# Nanobody variants against an Acidithiobacillus ferredoxin family protein

The target was a ferredoxin family protein from Acidithiobacillus.

Target sequence: MPHVITENCIMCRYGSCVDVCPVVCFHEGPNFMTIDPAECVDCGICVNACEANAIFPAAQLPPSLAHYQRLNEALSAVWPLVIEASGPLTDADAWNGAIGKLQHLVGRMNHSGG

Starting nanobody (both chains numbered sequentially): QVQLVESGGGLVQAGGSLRLSCTASGRTSGIRVTAWFRQAPGKERDRVSAINLTGGSTWYHDSVKGRFTISRDNAKNTVYLQMNSLKPEDTAVYYCAALDADYLGRRSSYSYWGQGTQVTVSS

The two are predicted to dock like this:
């Protein structure tokens, strides 16, 4: 089963996960990162690399975060695949650990000014 | 613009070892991941191992974990697959493949493939 990036990545997007992935399965959005479940090899290396502690194996995904599994799949279909992350968002450290971040998710590539 | 050449295949008794090499030539600076695949007769091609050439992270399919080791020599543009404790089930054509940063689409796909090298493990 693949790994899933969940809520705490929103507004943080540290991106360290991209650097450690042996197969390049990460897609980058304006304020979130996703794992393509079709490309993930379930190695788990990214879990300890994520400063936001936002990555879970799908089999161990808490019920309150279960909807991120489909969200990762859907957004990976429209967001660009990346081999180098753009880097942490400006206020990433202030948002790390914040609650209720789904409302802040920027869901489309053209949202930021397109 | 990148060519991959495998070498090191052959016939070996069960329990033996082989080291495969995958040497890249041409415009290689964009290669970020190299992987080994294998295809046994009548089966689909399966990924066996991969290495991220930037950070050195590796992955192994469960069927080879603990027996196979992927490594690299960047000065030679070469990736190796050390195969120990070989079993008859490892008999296959082994291919190396490379993922190039310049050819990323919406999903990762390997841009370059070698012609393959035969590995035969006798019992």
């Amino acid at each position: 089963m693949p790994h899933v990036i969940t809520e705490n990545c929103i507004m943080c997007r540290y991106g360290s996960c991209v650097d450690v992935c042996p197969v390049v399965c990460f897609h980058e959005g304006p304020n979130f990162m996703t794992i393509d479940p079709a490309e993930c090899v379930d190695c788990g290396i990214c879990v300890n690399a994520c400063e936001a502690n936002a990555i879970f194996p799908a089999a161990q995904l808490p019920p309150s975060l279960a909807h991120y599994q489909r969200l990762n799949e859907a957004l990976s279909a429209v967001w660009p695949l990346v081999i180098e992350a753009s880097g942490p968002l400006t206020d990433a450290d202030a948002w790390n650990g914040a609650i209720g971040k789904l409302q802040h998710l920027v869901g489309r590539m053209n949202h930021s000014g397109g | 613009q990148v060519q991959l050449v495998e070498s090191g295949g052959g016939l070996v008794q069960a329990g033996g070892s082989l080291r495969l090499s995958c040497t890249a030539s041409g415009r290689t600076s964009g290669i970020r991941v190299t992987a080994w695949f294998r295809q046994a007769p009548g089966k689909e091609r399966d990924r066996v191992s991969a290495i991220n050439l930037t950070g050195g992270s590796t992955w192994y399919h469960d069927s080879v974990k603990g027996r196979f080791t992927i490594s690299r020599d960047n000065a030679k543009n070469t990736v190796y697959l050390q195969m120990n404790s070989l079993k008859p089930e490892d008999t296959a054509v082994y291919y190396c493949a490379a993922l190039d940063a310049d050819y990323l689409g919406r999903r990762s796909s390997y841009s370059y493939w070698g012609q393959g090298t035969q590995v035969t493990v006798s019992s």

All structures and binding outcomes here were computed, not measured.

## 1. p.Val33Ile

Binder Val33, in CDR1, packed against target Pro22. With p.Val33Ile, the model rated the nanobody more likely to bind than the starting design, making this variant the reference. Isoleucine reached target Val23, Val24 and Ile83, so its extra carbon probably filled this hydrophobic patch better.

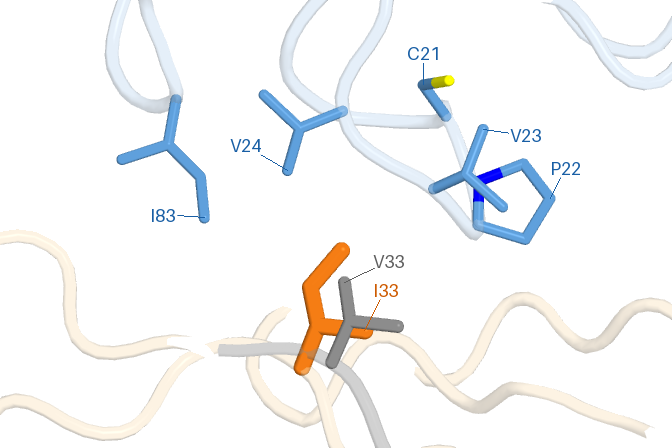
p.Val33Ile beside target Pro22, Val23, Val24 and Ile83, with the old side chain gray, the new one orange and target residues blue. In every panel, a dashed line is a polar contact in that particular model; the text follows the consensus of the predictions, so the two can differ.

## 2. p.Leu99Ile, p.Ser108Pro, p.Ser109Glu

In CDR3, binder Leu99 touched target Val24, Ser108 packed against target Glu39 with a backbone hydrogen bond, and Ser109 had no stable contact. The variant was more likely to bind, by the model, and all three mutations entered the reference. Ile99 kept its contact, Pro108 lay against target Glu39 and Leu81, and Glu109 stayed free. Proline may have stiffened the loop, though no mutation could be credited individually.

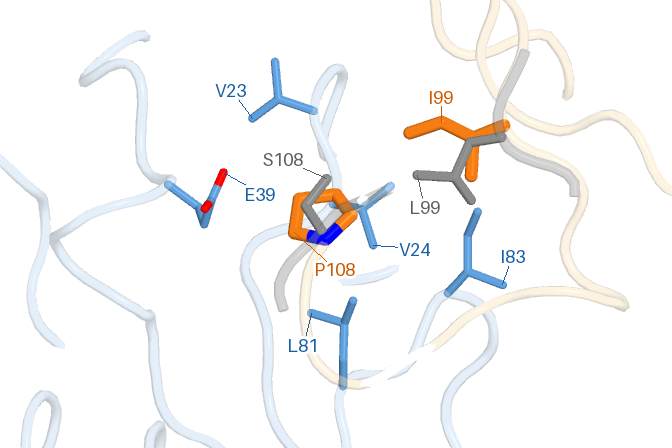
p.Ser108Pro and p.Leu99Ile near target Val24, Glu39 and Leu81.

## 3. p.Ser57Thr, p.Leu104Gly, p.Arg107Thr

Binder Ser57 (CDR2) hydrogen-bonded to the backbone of target Val20. In CDR3, Leu104 covered target Val24, Leu81, Val82 and Ile83, and Arg107 formed a salt bridge with target Glu39. The model judged this combination far less likely to bind. Thr57 kept the hydrogen bond, but the leucine's packing and the salt bridge vanished, and either loss could have been costly.

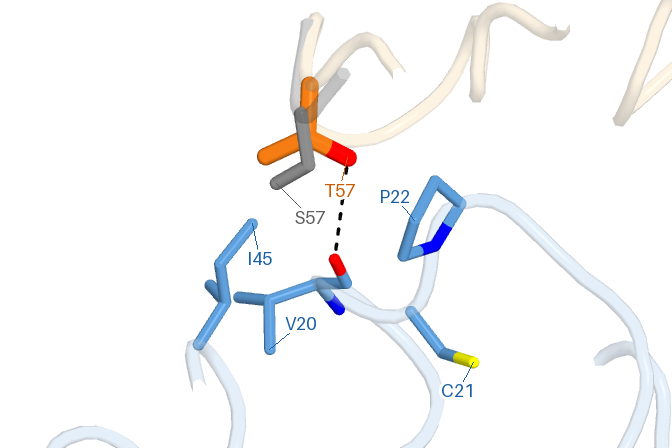
p.Ser57Thr near target Val20, Pro22 and Ile45.

## 4. p.Arg107Thr

Binder Arg107, the partner of target Glu39, was changed alone. This too left the nanobody far less likely to bind in the model. Threonine only grazed target Leu81, and binder Leu104 lost three of its partners. The long, positive side chain probably anchored the loop to the acidic surface.

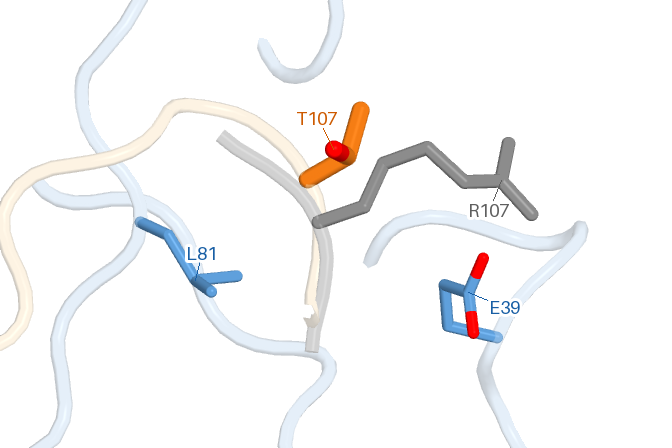
p.Arg107Thr with target Glu39 and Leu81.

## 5. p.Pro108Ile

Binder Pro108 rested against target Glu39 and Leu81. Isoleucine made predicted binding much less likely. It touched target Val24 instead, while binder Leu104 lost much of its packing, suggesting that the bulkier residue disturbed a loop shape that proline supported.

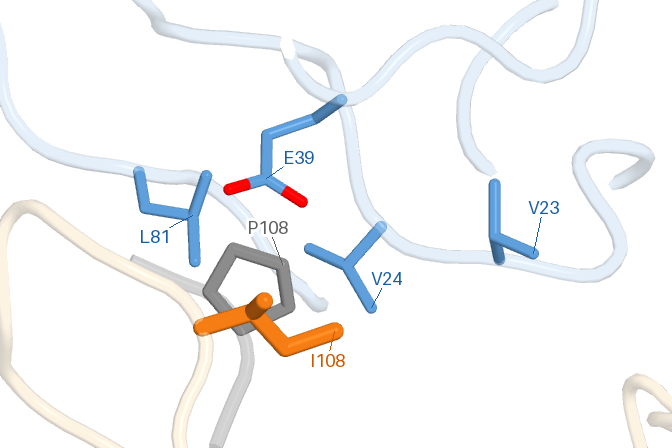
p.Pro108Ile among target Val24, Glu39 and Leu81.

## 6. p.Arg106Leu

Binder Arg106, in CDR3, hydrogen-bonded to the backbone of target Ala77 and Trp79 and packed against target Val78. By the model, the leucine variant was far less likely to bind. Leu106 merely brushed this region, and binder Leu104 again lost packing. Arginine probably suited the site by donating hydrogen bonds to carbonyls at a helix end, which leucine's side chain cannot do.

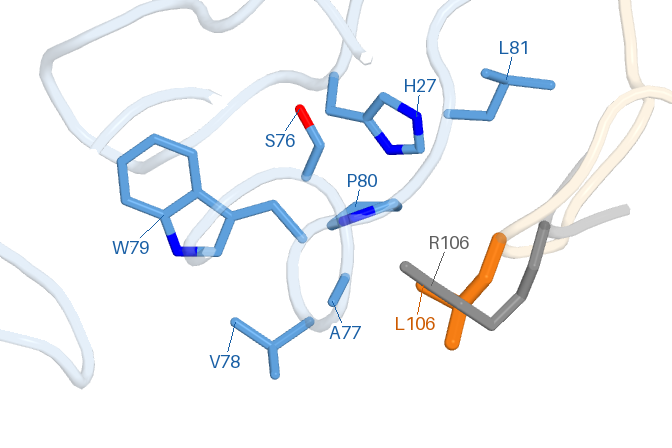
p.Arg106Leu beside target Ala77, Val78 and Trp79.

## 7. p.Thr58Arg, p.Ile99Val, p.Arg107Lys

Binder Thr58 (CDR2) skimmed target Pro22 and Ile45, Ile99 touched target Val24, and Arg107 paired with target Glu39. The modelled likelihood of binding fell sharply. Arg58 and Val99 kept similar contacts, but Lys107 formed no salt bridge. Positive charge alone may have been insufficient there, although the lysine was not tested by itself.

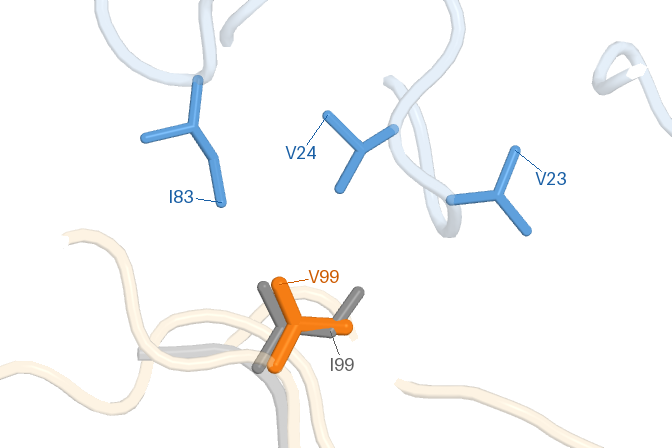
p.Ile99Val near target Val23, Val24 and Ile83.

## 8. p.Ile33Phe, p.Arg106Gln, p.Pro108Lys

In the reference, binder Ile33 met target Pro22, Arg106 bonded to the backbone of target Ala77 and Trp79, and Pro108 met target Glu39 and Leu81. The variant came out far less likely to bind in the model. Phe33 packed more widely and Lys108 formed a salt bridge with target Glu39, while Gln106 kept only the bond to target Trp79. The gains apparently could not offset a weaker anchor, crowding or a looser loop.

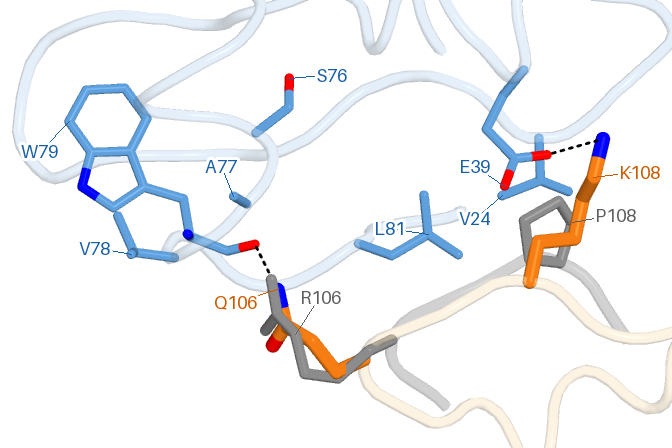
p.Arg106Gln and p.Pro108Lys with target Glu39, Ala77, Trp79 and Leu81.

## 9. p.Ser57Arg, p.Arg106Lys, p.Arg107Ser

Binder Ser57 and Arg106 bonded to the target backbone, and Arg107 to target Glu39. Replacing all three made binding far less likely, according to the model. No reliable pose emerged, so the new contacts were unknown; disturbing three polar anchors together was a plausible cause.

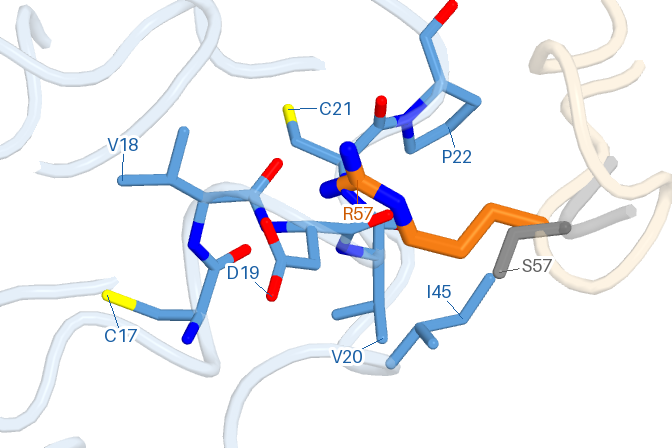
p.Ser57Arg laid onto the reference pose, near target Val20, Pro22 and Ile45.

## 10. p.Ile33Arg, p.Trp59Lys, p.Arg106Phe

Binder Ile33 and Trp59 (CDR2) packed against target Pro22, the tryptophan also against target Val41, while Arg106 held the target backbone. The model found this variant much less likely to bind and could not place it with confidence. The mutations probably mismatched the surface, putting charges at hydrophobic sites and a nonpolar ring at a polar one.

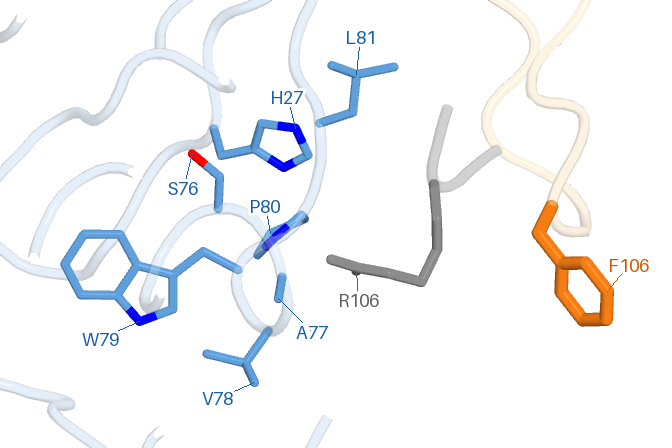
p.Arg106Phe laid onto the reference pose, near target Ala77, Val78 and Trp79.

## 11. p.Arg32Thr, p.Ile33Met, p.Ser57Pro

Binder Arg32 (CDR1) touched target Ile83 and formed a salt bridge with target Glu84; Ile33 met target Pro22, and Ser57 bonded to target Val20. Predicted binding became less likely. The nanobody adopted a different pose, with Thr32 free, Met33 on target Pro22 and Val41, and Pro57 on target Val41. Losing two polar links may have allowed the shift.

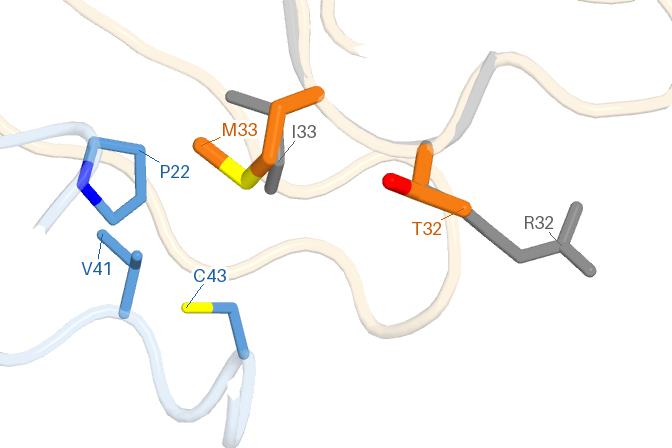
p.Ile33Met and p.Arg32Thr with the reference laid onto the new pose, near target Pro22, Val41 and Cys43.

## 12. p.Gly105Tyr

Binder Gly105, in CDR3, lay at the edge of target Leu81. With tyrosine, the nanobody was less likely to bind, by the model. The ring added no real contact, and binder Leu104 left target Val24 and Val82. Glycine's backbone freedom may have helped seat its neighbor.

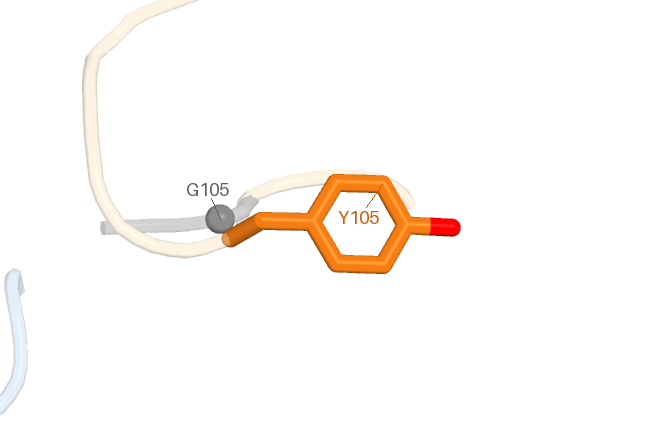
p.Gly105Tyr, with no target residue close enough to draw.

## 13. p.Ile33Met

Binder Ile33, which packed against target Pro22, was changed alone. The model put methionine far below the reference in likelihood of binding. Met33 touched target Val24 and Ile83 instead, as isoleucine had in variant 1, so contacts explained little. A rigid, branched side chain may have fitted better than a flexible one.

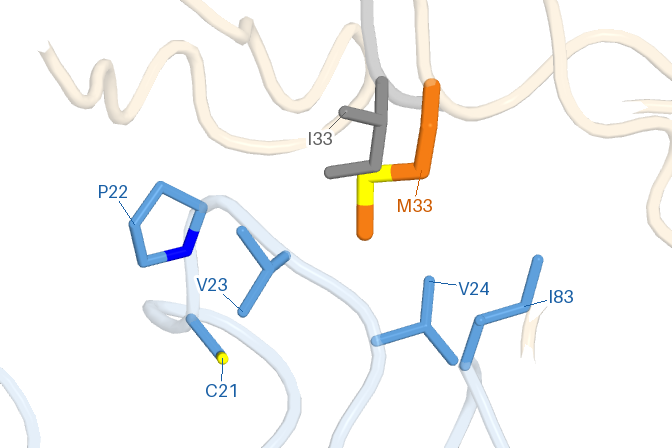
p.Ile33Met beside target Pro22, Val24 and Ile83.

## 14. p.Gly55Ala

Binder Gly55, in CDR2, had no lasting target contact. Alanine made the nanobody more likely to bind in the model, and this variant became the reference. Ala55 only brushed target Asp19 and Val20, and binder Arg106 stopped packing against target Val78. The contacts gave no clear reason, though the methyl group may have steadied the loop.

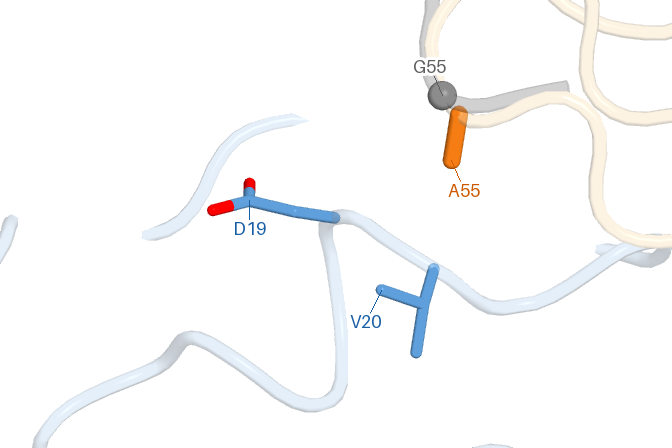
p.Gly55Ala near target Asp19 and Val20.

## 15. p.Ala101Arg

Binder Ala101, in CDR3, lightly touched target Ile83. The arginine variant was predicted to be less likely to bind. Arg101 gained a salt bridge with target Glu84, but binder Leu104 lost target Val24, Leu81 and Val82. That packing was probably worth more than the new charge pair.

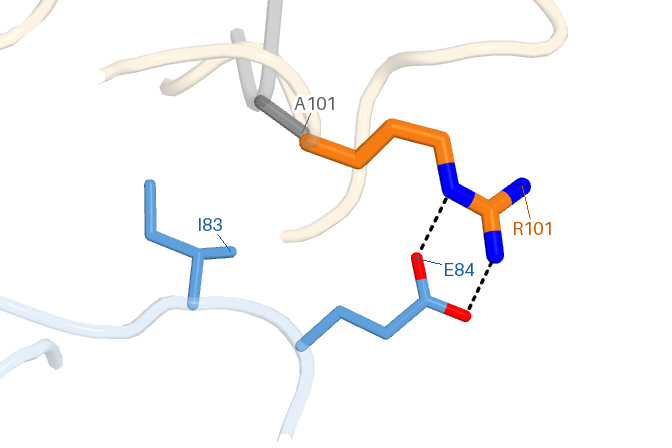
p.Ala101Arg with target Ile83 and Glu84.

## 16. p.Ala101Gly

Binder Ala101, at the fringe of target Ile83, was trimmed to glycine. The model rated the variant about as likely to bind, and the reference was kept. Gly101 made the same faint contact, suggesting that the methyl group contributed little.

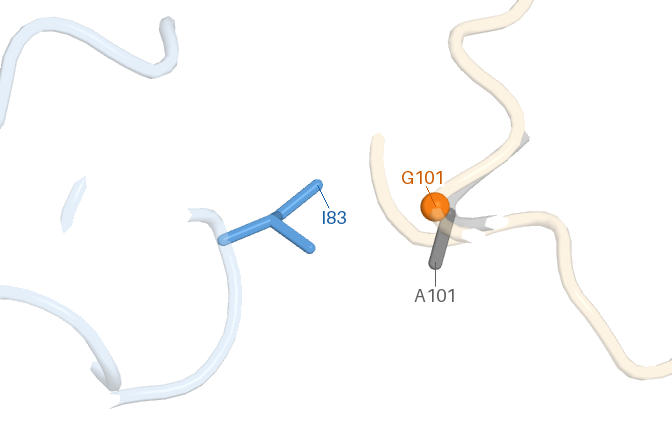
p.Ala101Gly beside target Ile83.

## 17. p.Ser57Asp, p.Ile99Val, p.Arg107Lys

Binder Ser57 bonded to the backbone of target Val20 and touched target Pro22 and Ile45. Ile99 met target Val24, and Arg107 now paired with target Asp36. Binding was far less likely, by the model. Val99 kept its contact, but Asp57 lost the hydrogen bond and Lys107 the salt bridge. Both losses plausibly mattered, though neither was isolated.

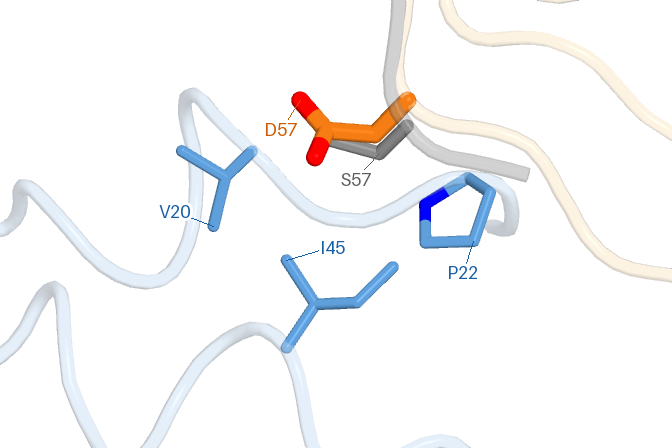
p.Ser57Asp near target Val20, Pro22 and Ile45.

## The best design and what the target favored

Variant 14 was best overall, carrying p.Val33Ile, p.Gly55Ala, p.Leu99Ile, p.Ser108Pro and p.Ser109Glu. By the model, it was far more likely to bind than the starting nanobody, with a confidently predicted interface.

Final sequence: QVQLVESGGGLVQAGGSLRLSCTASGRTSGIRITAWFRQAPGKERDRVSAINLTAGSTWYHDSVKGRFTISRDNAKNTVYLQMNSLKPEDTAVYYCAAIDADYLGRRPEYSYWGQGTQVTVSS

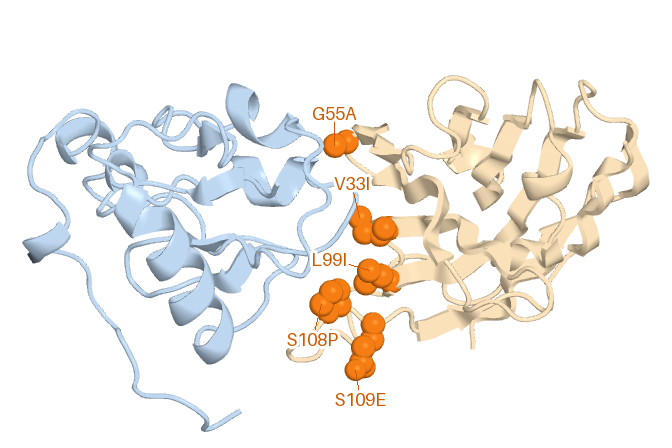
The final complex, with the target pale blue, the binder pale orange and side chains that differ from the start as orange spheres.

The predictions favored hydrophobic cover for the target's loops: binder Ile33 and Trp59 on target Pro22, Ile99 on target Val24, and Leu104 across target Val24 and Leu81 to Ile83. Binder Pro108 and Gly105 seemed to support that packing, while small residues suited positions 55 and 101.

Around this core, they favored two arginines in particular: binder Arg106 for the backbone of target Ala77 and Trp79, and Arg107 for target Asp36 or Glu39. Binder Arg32 paired with target Glu84, and Asn52 and Ser57 bonded to the target backbone from Asp19 to Cys21, though none of these three was tested alone.

The predictions argued against replacing Arg106 or Arg107, using methionine at 33, or adding bulk at 101, 105 or 108, where even a new salt bridge did not make up for disturbed packing.